Our target was a TerB family tellurite resistance protein from Chitinophagaceae: MTTTLQNEQEAAVAILFSCLFSQQAQPGEAQIEQLSRMLVLCARFRGHNLSDMSAKALTLFTQDGAKTLIERAAPLVDPEFRETLFCMICELMTQDGQLPESSSELLGLCALSLGISVELMRGILTTYLLRNRFNVTIIE

Our starting binder was an antibody Fv: VH: QVQLVQSGAEVKKPGASVKVSCKASGYTFTKSIMNWVRQAPGQGLEWMGEINILNGKTYYDEKFQGRVTMTRDTSISTAYMELSRLRSDDTAVYYCARESLPVWGGMDYWGQGTTVTVSS VL: DIQMTQSPSFLSASVGDRVTITCRASQSVYYFFAWYQQKPEKAPKRLIYKGDTLTSGVPSRFSGSGSGTEFTLTISSLQPEDFATYYCQQSLSSPITFGQGTKLEIK

Backbone model:
Amino acid sequence: MTTTLQNEQEAAVAILFSCLFSQQAQPGEAQIEQLSRMLVLCARFRGHNLSDMSAKALTLFTQDGAKTLIERAAPLVDPEFRETLFCMICELMTQDGQLPESSSELLGLCALSLGISVELMRGILTTYLLRNRFNVTIIE
Amino acid sequence: QVQLVQSGAEVKKPGASVKVSCKASGYTFTKSIMNWVRQAPGQGLEWMGEINILNGKTYYDEKFQGRVTMTRDTSISTAYMELSRLRSDDTAVYYCARESLPVWGGMDYWGQGTTVTVSS
Amino acid sequence: DIQMTQSPSFLSASVGDRVTITCRASQSVYYFFAWYQQKPEKAPKRLIYKGDTLTSGVPSRFSGSGSGTEFTLTISSLQPEDFATYYCQQSLSSPITFGQGTKLEIK
Repeated sequence: MTTTLQNEQEAAVAILFSCLFSQQAQPGEAQIEQLSRMLVLCARFRGHNLSDMSAKALTLFTQDGAKTLIERAAPLVDPEFRETLFCMICELMTQDGQLPESSSELLGLCALSLGISVELMRGILTTYLLRNRFNVTIIE
Repeated sequence: QVQLVQSGAEVKKPGASVKVSCKASGYTFTKSIMNWVRQAPGQGLEWMGEINILNGKTYYDEKFQGRVTMTRDTSISTAYMELSRLRSDDTAVYYCARESLPVWGGMDYWGQGTTVTVSS
Repeated sequence: DIQMTQSPSFLSASVGDRVTITCRASQSVYYFFAWYQQKPEKAPKRLIYKGDTLTSGVPSRFSGSGSGTEFTLTISSLQPEDFATYYCQQSLSSPITFGQGTKLEIK
């Protein structure tokens, strides 16, 4: 059975999960909890089953890999939500105040695929790097 | 193996337009930003604008706004820059320059340059 | 616009010398910063991006340092092929801007 993205909520969750799981093969409990809070607190996901969307996102990530999934998912995200989604991606990817080369390549692809201007992308990224540069790393 | 090959030199009169092409090879053309940068004789580098190759969105320096158009044709991996209403101070070498890591910026590969001479 | 000011504008040095070129931004550009080398009648070549990261294939005698408003390019032991014009560039904000250039000539 072929699993496909059906709506913008599934697409957005697929992008967020692709970024999280590409950055770390086994994300820590704190990162999973942060992602869960982002989804619960965002009105765009209300009325949608977060567990089902998360399971689908992981299945598609395993099947297609992050880059292919992001490119396929980004067009499904409503233009009105794309900038907010990019903020969520940056918040997730810069939790430790760092952005490694592989993560920066993926973040760049997110910005291009979502149609975020490079100036806005760099402004958002700078903000989260500044916000997070004194965060502690929780060793689990 | 990354290559950016630009169209040949142009001589134009004031008021004319010029369209410079930049053919890309050796990489995934759509996963990049293409910049256009010019250099007047004996002068430094001047950024003109950029195009997101994936979606075609453009951003121009305000000094060129209204005179410059940047486009691309993904079927032949080619970017274009057109400058209209040319004046003598548009005489310069025009470069296309790829930005493969748009997060940090920086133009990692450059075309060979196209000399545009505008003389009355 | 973010102004990028290089110093010196002109530098005369001998093969084997250690040379340093500085670039100051009119406001913080954080790590959105690159260095370029341009030889006569050639396109620029990126040496350094992200302030301190060496482009693949660039000799290790080149190094970059700094963040925010002040950046430094260092050539640890000057070679004959290093005589060129050097440009800094910020990429934080549009318009993207370059320094005025530093011409490095043989003494």

The site was mostly helical, with hydrophobic residues such as L107, L112, M121 and L125 among the charged E71, E101, E119 and R122. Antibody residues are marked HC or LC, for heavy or light chain, and numbered sequentially along each; unmarked residues are the target's. CDR-H3 lay across the hydrophobic surface, while R122 formed a salt bridge with HC E99 and hydrogen bonds with both chains' backbones. The structures and binding effects, however plausible, were computed rather than measured.

Each candidate was compared with its parent, the best design so far. The first tried HC K57->S/LC I96->Y; binding held about steady, per the model. HC position 57, in CDR-H2, had no lasting target contact either way. In CDR-L3, the isoleucine had grazed R122, and the larger tyrosine only brushed V118, E119 and R122, suggesting that neither position contributed much. The parent stayed.

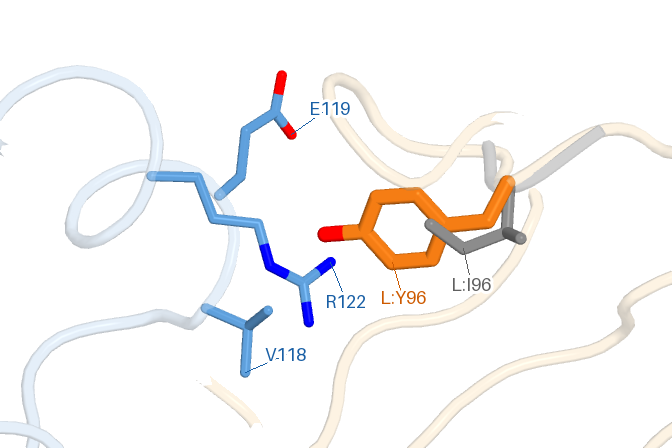
LC I96->Y near V118, E119 and R122, with the old side chain gray, the new one orange and target residues blue. Dashes in these pictures mark polar contacts in a single prediction; some don't hold up in repeat predictions, and the text doesn't count them.

The HC K31->R mutation boosted predicted affinity. In CDR-H1, lysine had formed a salt bridge with E71. Arginine kept it and also lay against K67 and L109. Its broad guanidinium group plausibly added enough packing to outweigh the nearby positive charge of K67, though contacts shifted elsewhere too. This became the parent.

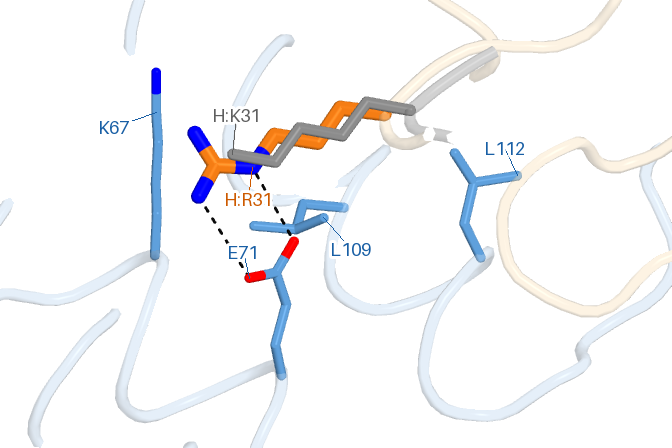
HC K31->R with K67, E71, L109 and L112.

The modelled affinity of LC F32->K, set against the parent, came out far behind. This CDR-L1 phenylalanine had rested against R122. Lysine hydrogen-bonded to T126 instead, and HC P102 lost its hold on L112 and R122. Replacing an aromatic face with a positive charge beside that arginine probably unsettled the centre of the interface. Phenylalanine stayed.

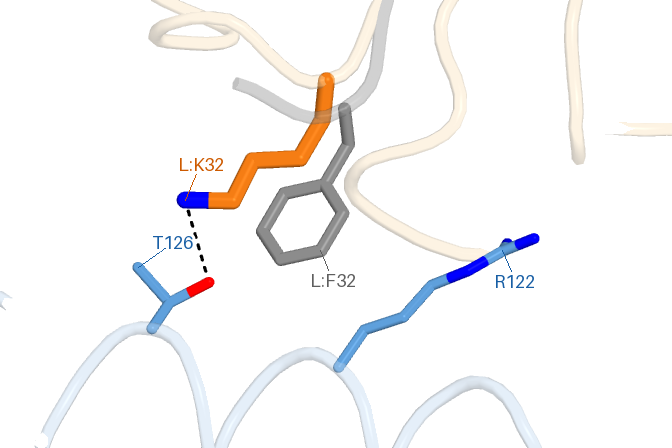
LC F32->K with R122 and T126.

For HC V103->F, the expected effect on affinity was detrimental. Valine, in CDR-H3, had fitted against S104, L107 and L125. The ring lay against G108, L112 and M121 instead, and HC P102 lost its contacts with the latter two. Despite a regained backbone hydrogen bond to R122, the bulk seemed to displace its neighbours, and the mutation was dropped.

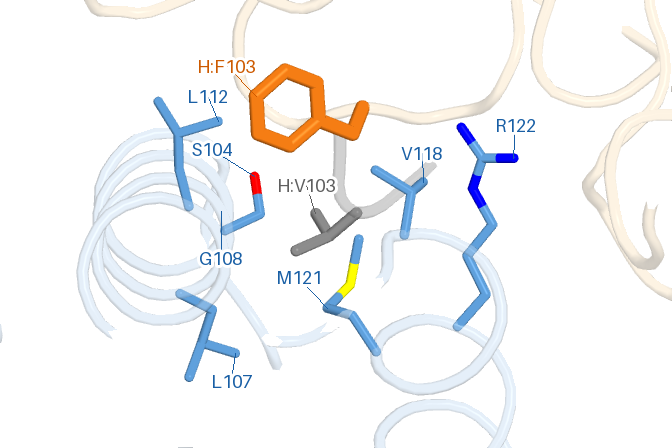
HC V103->F with S104, L107, G108, L112, M121 and R122.

The HC W104->N candidate probably bound less strongly, by the prediction. This CDR-H3 tryptophan had spanned L99, L125 and L129 and hydrogen-bonded to S104. Asparagine merely skimmed E101 and S104. A small amide presumably could not replace a large ring covering three leucines, and tryptophan was retained.

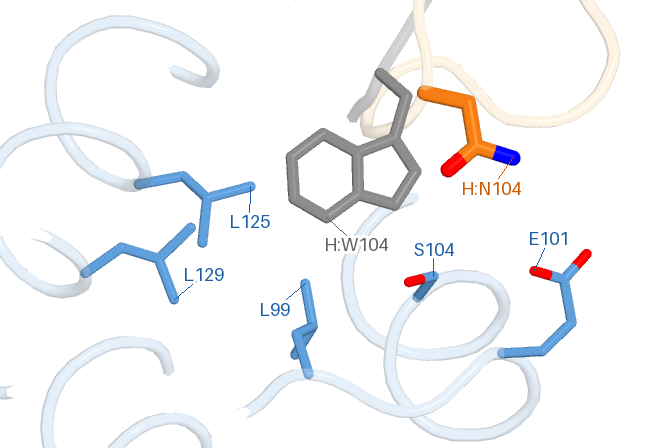
HC W104->N with L99, E101, S104, L125 and L129.

Next came LC Y49->A/LC K50->H; binding dropped sharply, per the model. The framework tyrosine had donated a hydrogen bond to E101, while the CDR-L2 lysine had just reached L99. Neither replacement kept a steady contact. Losing the tyrosine was the likelier cause, but the mutations were never separated. Both were discarded.

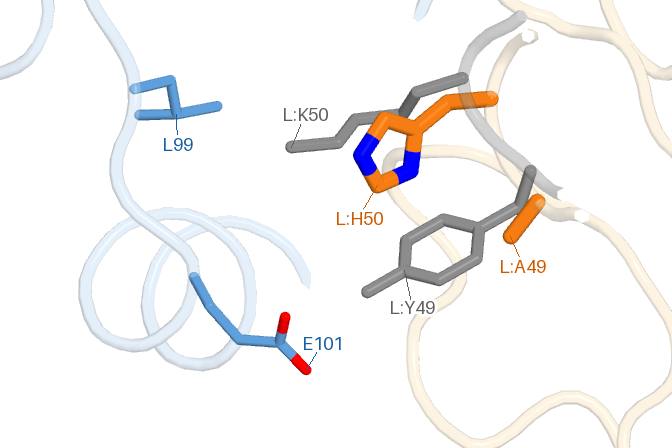
LC Y49->A/LC K50->H with L99 and E101.

The HC L101->H mutation compromised computed affinity. In CDR-H3, leucine had leaned on S104 and E105. Histidine made hydrogen bonds to E101 and S104, while HC W104 lost its own to S104. Polar groups must shed water to pair up, so the new bonds may not have repaid their cost. Leucine stayed.

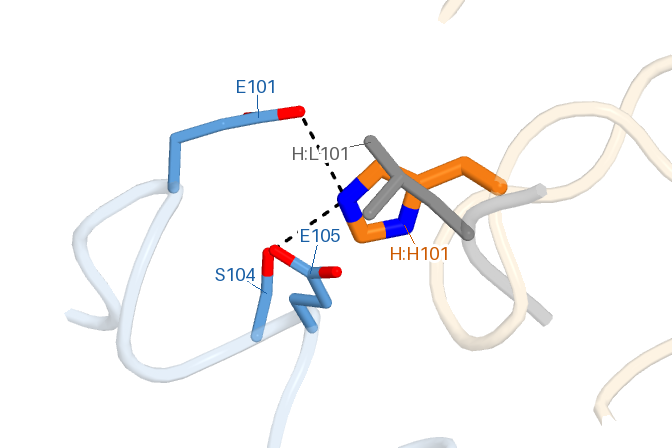
HC L101->H with E101, S104 and E105.

The predicted affinity of LC Y30->E came out about even with the parent's. The CDR-L1 tyrosine had covered T126 and L130, whereas glutamate reached only T126. The L130 contact was apparently dispensable, or offset by packing changes in the heavy chain. The parent was unchanged.

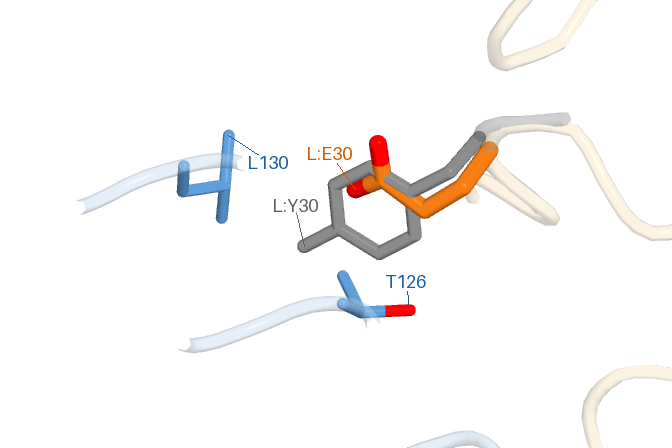
LC Y30->E with T126 and L130.

For HC R31->E/HC L54->H, the computed effect was unfavourable. Glutamate formed a salt bridge with K67 but now faced the like charge of E71. In CDR-H2, histidine met L112 and S113 as leucine had. Elsewhere, LC S93 lost its hydrogen bond to E119. Either the charge reversal or a more polar neighbour for L112 could have been responsible, and neither mutation was kept.

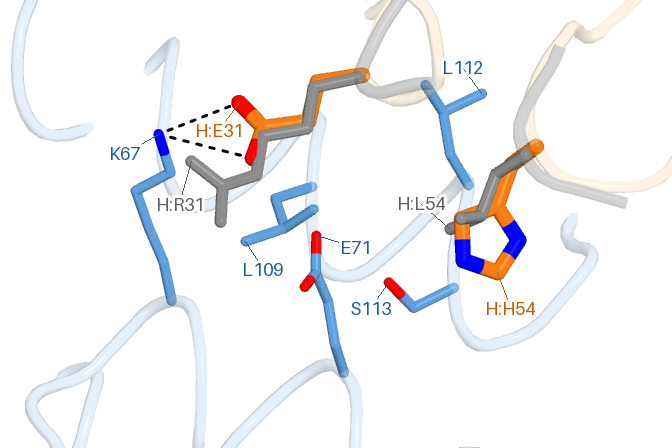
HC R31->E/HC L54->H with K67, E71, L109, L112 and S113.

The HC V103->Q candidate was expected to bind less strongly. Glutamine hydrogen-bonded to the side chain and backbone of S104 and lay against M121 and L125, but gave up valine's contact with L107. Phenylalanine had lost that contact too, suggesting a spot suited to a compact, nonpolar side chain. Valine remained.

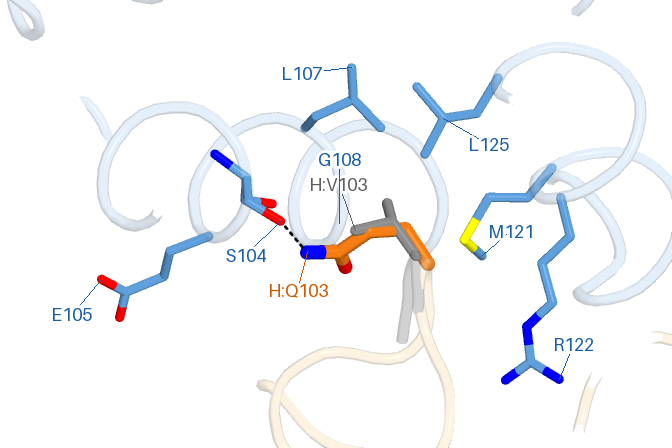
HC V103->Q with S104, L107, M121 and L125.

Then came HC P102->S/LC S94->D; binding rose, per the model. In CDR-H3, proline had sat against L112 and M121, its backbone bonded to R122. Serine instead hydrogen-bonded to E101 and S104, and neighbouring HC L101 moved from S104 and E105 onto G108 and L109, plausibly a better home for leucine. In CDR-L3, serine had hardly reached E119, whereas aspartate pressed against it and made a backbone hydrogen bond despite their like charges. Either change might explain the gain. Both entered the new parent.

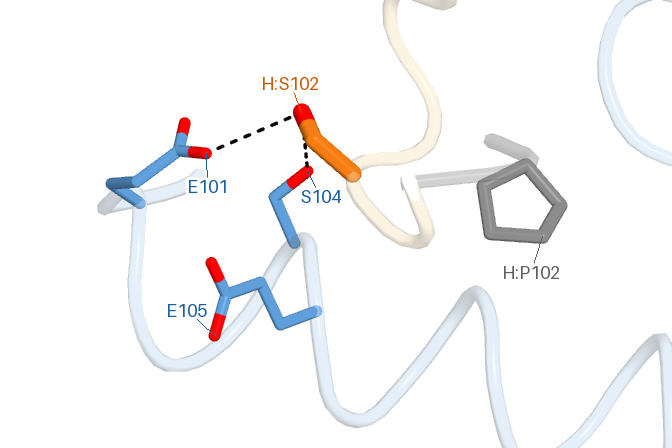
HC P102->S with E101, S104 and E105, the old binder laid onto the new pose.

The LC F32->Y mutation largely spared predicted affinity. Tyrosine kept the ring against R122 and traded contact with L125 for a hydrogen bond to T126. Lysine had also bonded to T126, so the aromatic ring looked like the feature that mattered. The parent stood.

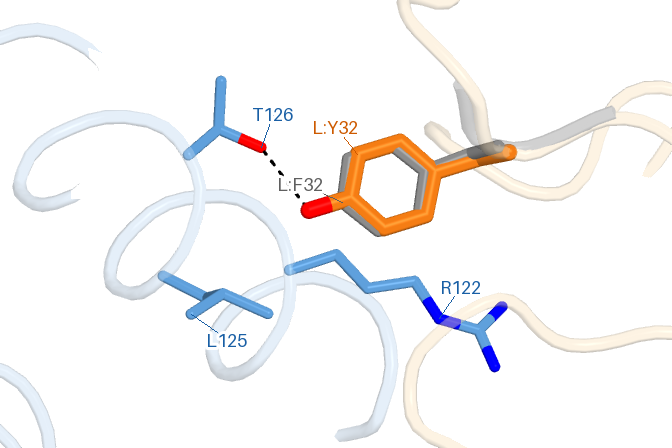
LC F32->Y with R122, L125 and T126.

The modelled affinity of HC E50->I/LC D94->A came out behind the parent's. In CDR-H2, glutamate had rested on V118, and isoleucine made no lasting contact. Alanine lost aspartate's backbone hydrogen bond to E119, and LC S93 lost its bond there too. Loosening around V118 and E119 probably mattered, though neither mutation could be singled out. Both were dropped.

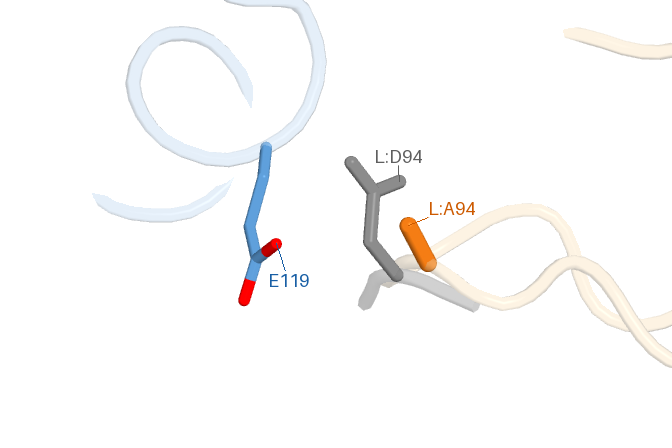
LC D94->A with E119.

For LC S93->K, essentially no effect on affinity was expected. The CDR-L3 serine had hydrogen-bonded to E119. Lysine only grazed that residue, forming no salt bridge despite its opposite charge. The serine's bond therefore seemed to count for little alone. The parent was retained.

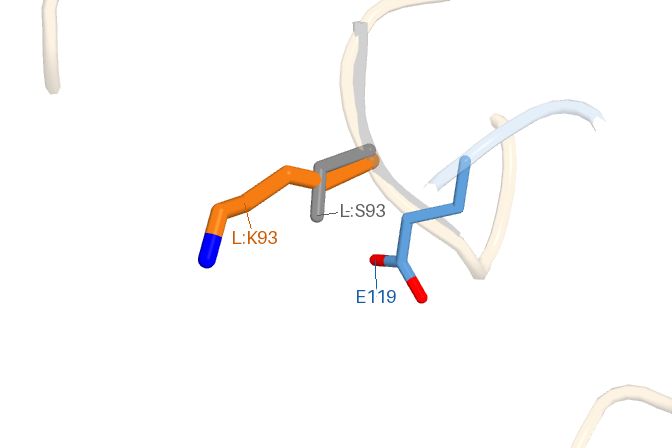
LC S93->K with E119.

The HC S102->G/HC G105->N candidate probably bound about as strongly, by the prediction. Glycine gave up serine's hydrogen bonds to E101 and S104, while asparagine, further along CDR-H3, exchanged a glancing contact with R122 for one with E101. Unless other shifts compensated, those hydrogen bonds were not essential, which cautioned against crediting them with the earlier gain. Neither mutation was carried forward.

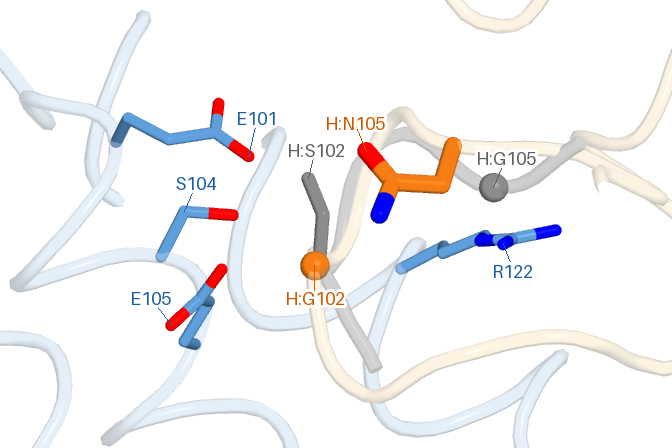
HC S102->G/HC G105->N with E101, S104, E105 and R122.

The best design overall carried HC K31->R/HC P102->S/LC S94->D and was predicted to bind far better than the start, with a confidently modelled interface: VH: QVQLVQSGAEVKKPGASVKVSCKASGYTFTRSIMNWVRQAPGQGLEWMGEINILNGKTYYDEKFQGRVTMTRDTSISTAYMELSRLRSDDTAVYYCARESLSVWGGMDYWGQGTTVTVSS VL: DIQMTQSPSFLSASVGDRVTITCRASQSVYYFFAWYQQKPEKAPKRLIYKGDTLTSGVPSRFSGSGSGTEFTLTISSLQPEDFATYYCQQSLSDPITFGQGTKLEIK

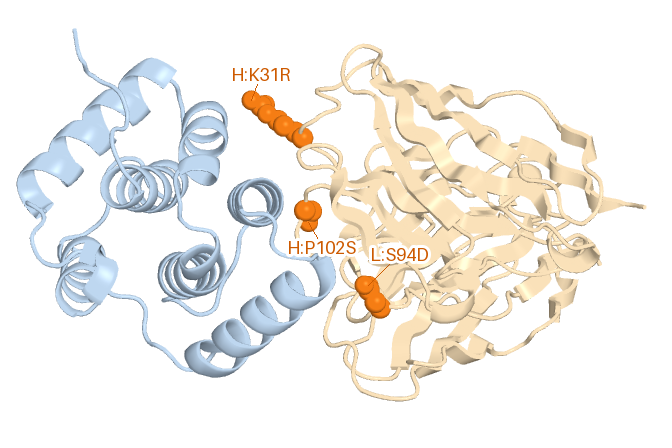
The final complex, target pale blue and binder pale orange, with side chains that differ from the start as orange spheres.

So what did this target want? The predictions favoured a hydrophobic CDR-H3, with HC L101 against the helix, compact HC V103 beside L107, and large HC W104 over L99 and L129. They favoured an aromatic ring at LC position 32 against R122, whose salt bridge with HC E99 persisted but went untested, and arginine at HC position 31 beside E71. Paired mutations gave less direct support to LC Y49 near E101, LC D94 at E119, and a small residue at HC position 102. LC positions 30, 93 and 96 tolerated the substitutions tried.

The predictions argued against putting lysine in place of the ring beside R122, enlarging HC V103, or trading the hydrophobic side chains at HC positions 101, 103 and 104 for polar ones, even when new hydrogen bonds appeared.